User: The target is THO complex 6, from Euteleostomi.

Target sequence: MLMYTLTHTHPHTRTQTNSLALGGGDNNIHVLDLEHGVFKAVLHGHTDYVHCLCMREREAELLSGGEDGVVRMWDSRTGGCVHCLEVHKYEVCARPQHGKWISCLTTDSDWMVCGGGPALSLWHLRSLSPTSVFPLSGCQRHAAFHQDTVSLRLAAGDTPLAPTLTL

Starting minibinder sequence: METRAEAFERILSAVSRLPFSTVAELRAVLERRGDTGLSDEVVAYILREVLHMRRRGLPRYIRPQIVDLRS

The predicted pose of the binder on its target:
Amino acid sequence: MLMYTLTHTHPHTRTQTNSLALGGGDNNIHVLDLEHGVFKAVLHGHTDYVHCLCMREREAELLSGGEDGVVRMWDSRTGGCVHCLEVHKYEVCARPQHGKWISCLTTDSDWMVCGGGPALSLWHLRSLSPTSVFPLSGCQRHAAFHQDTVSLRLAAGDTPLAPTLTL
Amino acid sequence: METRAEAFERILSAVSRLPFSTVAELRAVLERRGDTGLSDEVVAYILREVLHMRRRGLPRYIRPQIVDLRS
């Protein structure tokens, strides 16, 4: 029953693709065609585990981050990688004692918040530069934009529930 | 209502701790749970991801990430 629901789920809009992007254990991002139940693309580039994916909807771009410390931006139509950000190489973001991995990644299409081993930082996606770094302890596992604010959720360590960031 | 990505994550999470090591075993597990209709390619993908997690352990912060390319 439930698997037919997965394979026949309708898009939220009439222009939605019927596809999922799946990232994880083989360092690649796999694009699943839900209509036909087959994989139609493999996005190569990451050199270690992919920990997080999110969609930059206005630009039709997929954002990915993982163990290799790189945030990659992909054209969701062609599957081509359009940008690569080595967050750990920005001195203001780097925290060597926590590693370089990216475990938290979210966007509102104009801005990106990312972190993990590196300190949580706000990036302007048009300039591809960090604009703010937030002095939160631990490694952030979840963030979400809500209009003009970002809600943070910390799932590990002894850090209390995350505050809201006003942009 | 459950999104397509949420449904896939639910299935992957539910089978990740069950005993299987082949496509045939995983398909039998999925069928016993009522999760039918998955293509051979999807079942093979789930098997690969679960085996990767078992080989490396199941760290609390390493899990497959799934995104709807249109939302």

All structures and binding effects discussed here come from computation, not measurement.

Tell me plainly whether M53V with I66V helps or harms binding.

Advisor: The pair is predicted to help, and this variant becomes the current lead. In the binder's strand, Val66 keeps isoleucine's hydrophobic contacts with target Leu20 and Leu22 using a smaller side chain. In helix 3, Met53 only grazes target Tyr49, and Val53 grazes Gly25 and Tyr49. Binder Phe8 and Leu69 also gain contacts with target Leu20 and Leu62, respectively. Neither replacement can take the credit alone.

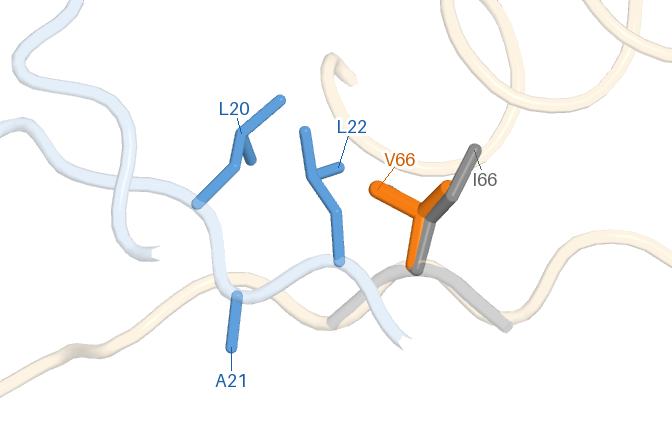
I66V, with the old side chain in gray, the new one in orange, and target Leu20, Ala21 and Leu22 in blue. Dashes in these pictures mark polar contacts in a single prediction; only those that persist from model to model count as bonds in the text.

User: How do R60L and V66L together alter the interaction?

Advisor: The predicted interaction is greatly diminished. In the current lead, binder loop residue Arg60 forms a salt bridge with target Glu67 and rests on Trp101, while Val66 meets target Leu20 and Leu22. The variant cannot be placed reliably, so its contacts are unknown. Leucine generally suits strands less well than beta-branched valine, but either replacement could be responsible.

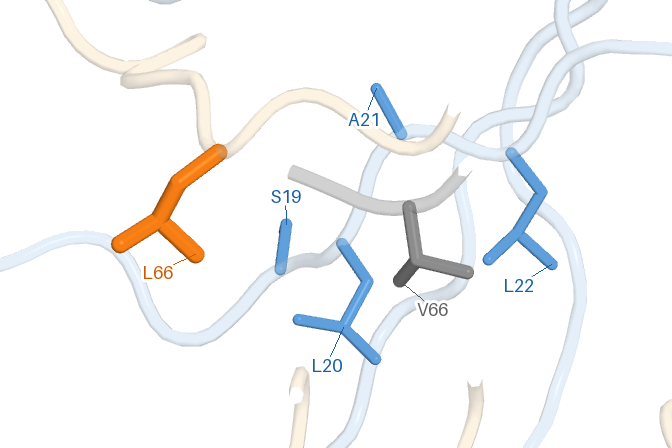
V66L, with the variant laid onto the earlier pose beside target Ser19, Leu20, Ala21 and Leu22.

User: Is I62Y neutral as far as binding goes?

Advisor: No, it is predicted to be beneficial and joins the current lead. The contacts do not explain why. Binder loop residue Ile62 lies against target Tyr49, whereas Tyr62 finds no lasting partner, and binder Arg63 comes near the similarly charged target Arg141.

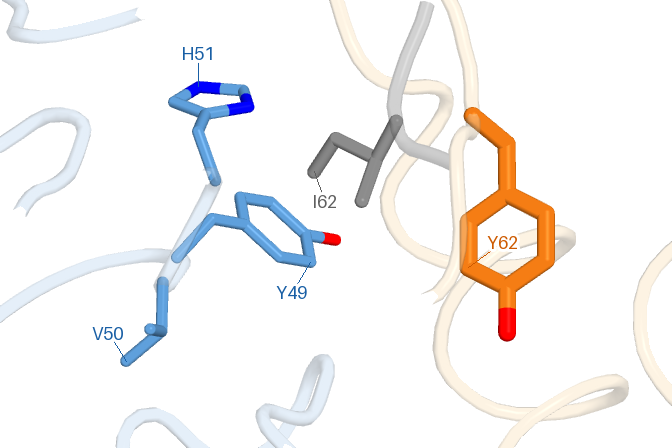
I62Y beside target Tyr49, Val50 and His51.

User: How does E41R compare with the current lead in affinity?

Advisor: Its predicted affinity falls far short. Glu41, in binder helix 3, touches target Val38 and Phe39 and hydrogen-bonds to the Phe39 backbone. Arg41 keeps only the Val38 contact, and binder Val67 loses target Met55. A carboxylate can accept a hydrogen bond from a backbone amide while arginine's side chain cannot, which plausibly explains the decline.

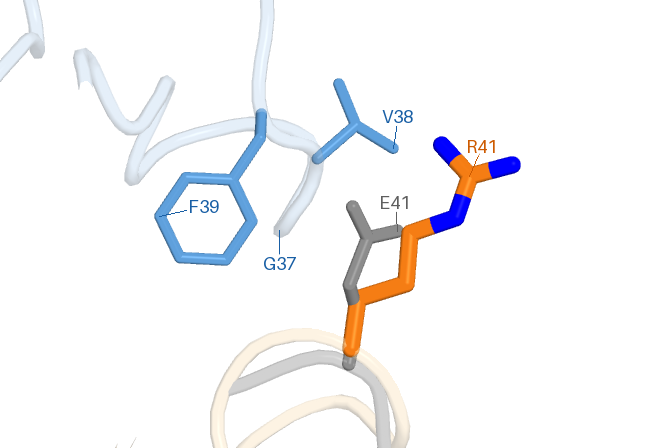
E41R beside target Gly37, Val38 and Phe39.

User: Would dropping the F8D and R63H variant mean missing a better binder?

Advisor: No, predicted binding declines sharply, and no dependable bound arrangement emerges. Phe8, in binder helix 1, sits against target Leu20, Leu22 and Leu32, where a charged aspartate would probably be costly to bury. Loop residue Arg63, near target Arg141, changes too, so the blame cannot be assigned.

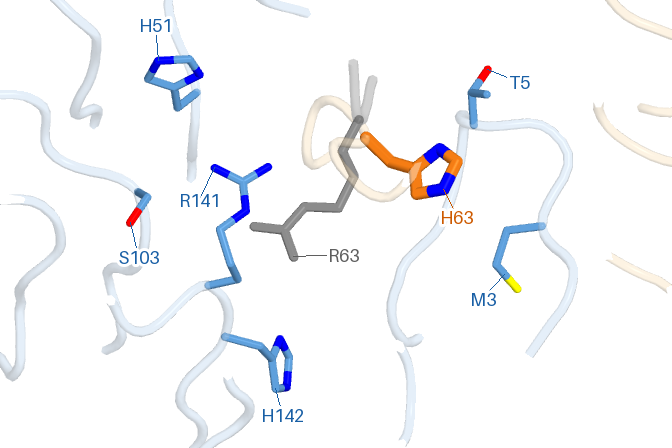
R63H with target residues including His51, Ser103, Arg141 and His142.

User: Does Y45E with G57A help or harm?

Advisor: It harms predicted binding severely, leaving the binder's placement uncertain. Tyr45, in helix 3, covers target Leu22, His30 and Phe39, a patch that likely suits an aromatic ring better than a carboxylate. Binder Gly57 has no stable target contact, but alanine could affect its loop and contribute as well.

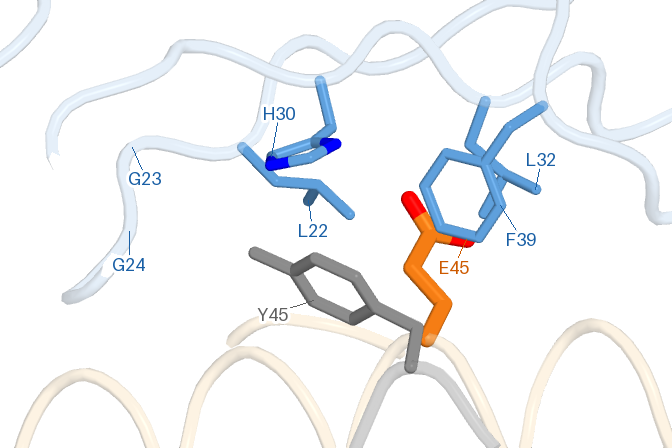
Y45E, with the variant laid onto the earlier pose near target Leu22, His30, Leu32 and Phe39.

User: State how V67M alters the interaction.

Advisor: The modelled interaction is diminished. Like Val67, Met67 in the binder's strand pairs its backbone with target Ala21 and touches Leu53, Cys54, Met55 and Leu62. Elsewhere, binder Phe8 loses target Leu32 and binder Leu58 loses target Tyr49. The longer side chain may fit only by disturbing other parts of the interface.

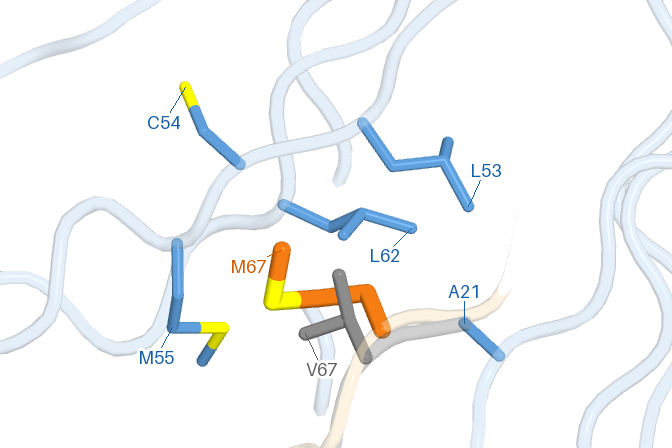
V67M among target Ala21, Leu53, Cys54, Met55 and Leu62.

User: Is D68N a neutral change?

Advisor: No, it is predicted to be detrimental. Both aspartate and its uncharged counterpart asparagine touch target Leu20 from the binder's strand, and binder Arg70 even gains a salt bridge with target Glu57. These contacts leave the decline unexplained.

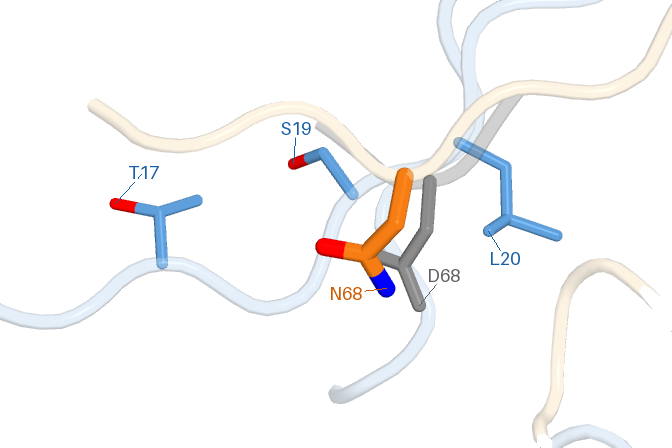
D68N beside target Thr17, Ser19 and Leu20.

User: I would like to know how R60K compares with the current lead.

Advisor: It matches closely in predicted affinity and is not carried forward. Lys60 keeps the positive charge but loses arginine's salt bridge with target Glu67 and its contact with Trp101. Binder Arg4 also loses its hydrogen bond to target Asn18. These interactions apparently add little overall.

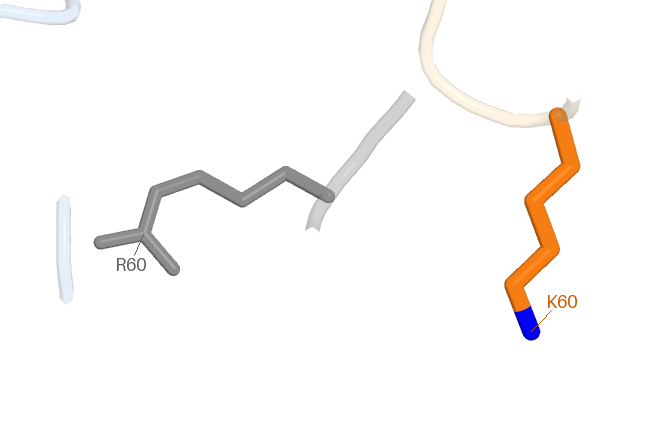
R60K, with the old binder laid onto the new pose and no target residue close enough to draw.

User: If I drop R63H with L69H from the panel, do I miss a better binder?

Advisor: No, expected binding is far weaker, with no trustworthy pose. In the current lead, strand residue Leu69 pairs its backbone with target Ser19 and nestles against Ser19, Ala21 and Val31. Polar histidine may suit that largely hydrophobic site poorly. However, binder Arg63, near target Arg141, is again replaced alongside another residue, so its share is unknown.

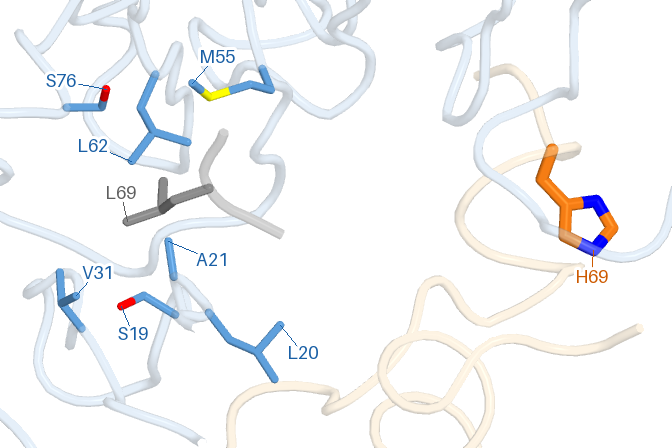
L69H, with the variant laid onto the earlier pose near target Ser19, Ala21, Val31, Met55 and Leu62.

User: Tell me plainly whether G57M helps or harms.

Advisor: It harms predicted binding greatly. Neither residue holds a target contact from this loop, yet the binder shifts: its Ser39 leaves target Gly37, and its Arg63 moves away from target Arg141. Glycine allows backbone angles that other residues disfavor, so it may be needed to shape the loop. That would also fit the earlier variant containing G57A.

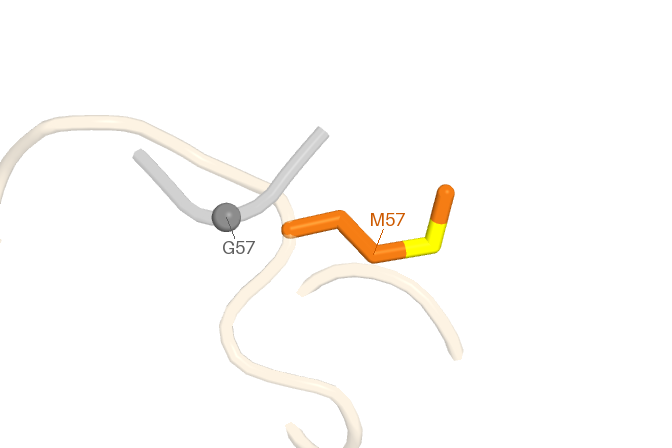
G57M, with no target residue close enough to draw.

User: What do H52Q and V66Y do to the interaction?

Advisor: They greatly weaken it in the prediction. In helix 3, Gln52 still touches target Gly25 and Asp26 but lacks histidine's hydrogen bond to the Gly25 backbone. Binder Tyr66 keeps target Leu20 and loses Leu22. Contacts rearrange elsewhere too: binder Phe8 and Asp68 lose target Leu32 and Leu20, while binder Pro59 and Tyr61 gain target Tyr49 and His51. Tyrosine may be too bulky here, though the replacements cannot be separated.

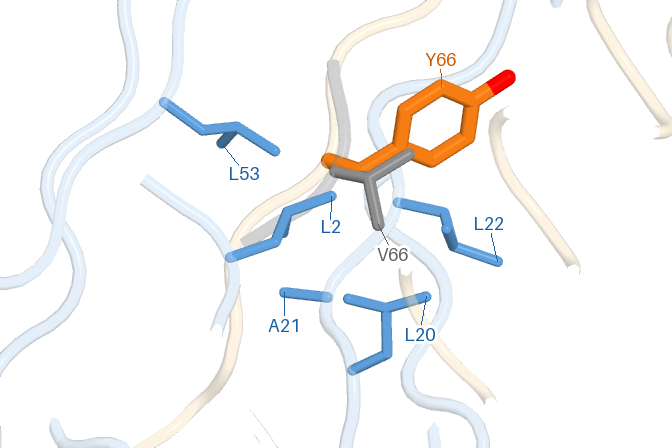
V66Y beside target Leu2, Leu20, Ala21, Leu22 and Leu53.

User: Is V42Y with R70I neutral for binding?

Advisor: No, it is predicted to be highly detrimental, and the variant finds no convincing position on the target. Val42, in helix 3, rests on target Leu32, where tyrosine might not fit. Strand residue Arg70 only brushes target Gln16, Thr17, Met55 and Ser76. Crowding at position 42 is therefore a plausible cause, but unproven.

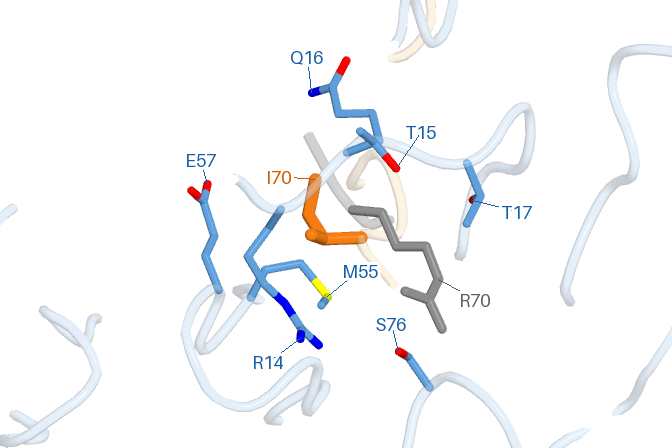
R70I near target Gln16, Thr17, Met55, Glu57 and Ser76.

User: How does L58I with R60L compare in affinity?

Advisor: It is predicted to fall short of the current lead. In the binder's loop, Ile58 keeps leucine's contact with target Tyr49, while Leu60 gives up target Glu67 and Trp101. Lys60 loses those partners at little apparent cost, so the missing salt bridge alone is an unlikely explanation.

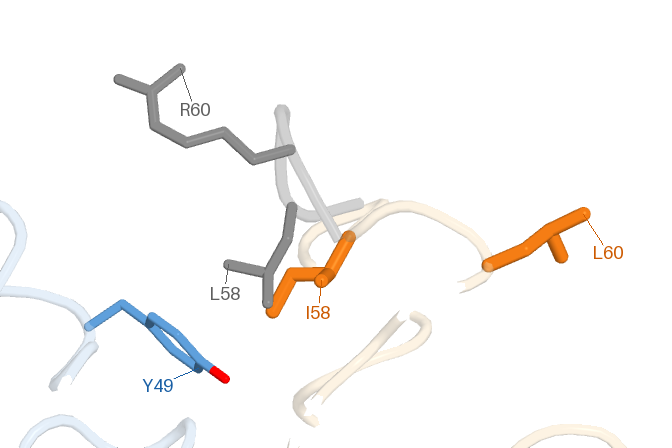
L58I and R60L near target Tyr49, with the old binder laid onto the new pose.

User: Would dropping R60W mean missing a better binder?

Advisor: Yes, keep it: it is predicted to bind far better and becomes the current lead. Trp60 gives up arginine's contacts with target Glu67 and Trp101 and has no consistent partner of its own. Instead, binder Tyr62 now touches target His51 and hydrogen-bonds to Glu67, and binder Leu38 reaches target Leu2. Binder His52, Arg56 and Leu58 lose target Asp26, Asp48 and Tyr49, respectively. The benefit seems indirect, perhaps through a rearranged loop.

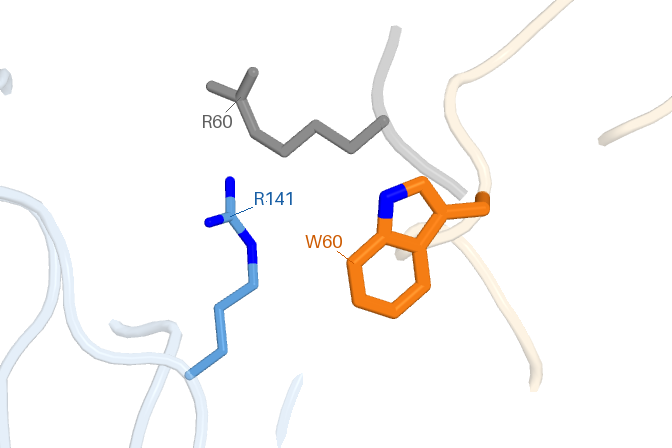
R60W near target Arg141, with the old binder laid onto the new pose.

User: Does L38I help or harm?

Advisor: It harms predicted binding badly. In this binder loop, Ile38 keeps leucine's contact with target Leu2 and adds Met3. Binder Asp68 gains target Leu20, while binder Leu69 gains target Ala21 and loses Ser76. Nothing in these contacts accounts for so large a decline.

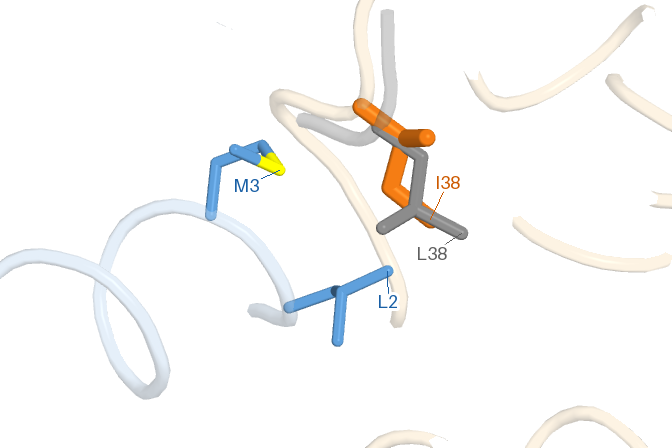
L38I beside target Leu2 and Met3.

User: State how R4P with L69I alters the interaction.

Advisor: The predicted interaction is enhanced, and both replacements enter the current lead. Pro4, early in helix 1 where proline is often tolerated, keeps target Leu6 and Leu34, adds Thr17 and loses arginine's hydrogen bond to Asn18. Ile69 keeps the backbone pairing with target Ser19 and extends it to Asn18, while trading contacts with Val31, Met55, Leu62 and Ser76 for Ala21. Binder Phe8 and Leu38 gain target Leu6, although binder Ile11 and Leu38 lose target Leu2. Isoleucine's preference for strands may help, but neither replacement is tested alone.

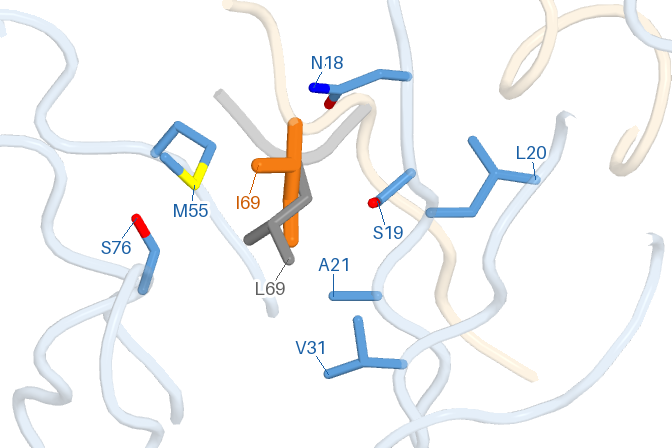
L69I near target Asn18, Ser19, Ala21, Val31 and Met55.

User: Which design is best overall?

Advisor: The design carrying R4P, M53V, R60W, I62Y, I66V and L69I is predicted to bind far better than the start, with a confidently modelled interface.

Its sequence: METPAEAFERILSAVSRLPFSTVAELRAVLERRGDTGLSDEVVAYILREVLHVRRRGLPWYYRPQVVDIRS

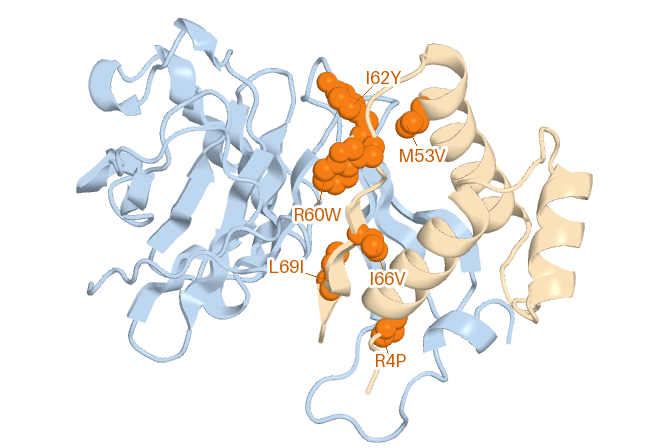
The whole final complex, with the target in pale blue, the binder in pale orange and side chains that differ from the start as orange spheres.

User: What does this target want from a binder?

Advisor: The predictions favor a binder strand whose Gln65, Val67, Ile69 and Ser71 pair with the target backbone between Gln16 and Gly23. Compact, beta-branched hydrophobic side chains suit it: Val66 against target Leu20 and Leu22, Val67 against target Leu53 and Met55, and Ile69 against target Ala21. Aspartate is preferred to asparagine at binder position 68.

From the helices, they favor aromatic Phe8 and Tyr45 and small Val42 over the target's leucine-rich surface, though the evidence comes from paired replacements. Binder Glu41 supplies a hydrogen-bond acceptor for the target's Phe39 backbone. In the binder's loops, they favor Leu38, Gly57, Trp60 and Tyr62, with Tyr62 reaching target Glu67, and Gly57 and Trp60 probably acting through loop shape.

The predictions argue against arginine at binder position 41, methionine at 57 or 67, and even the seemingly conservative isoleucine at 38. More tentatively, they discourage acidic residues at 8 or 45, tyrosine at 42, leucine or tyrosine at 66, and histidine at 63 or 69.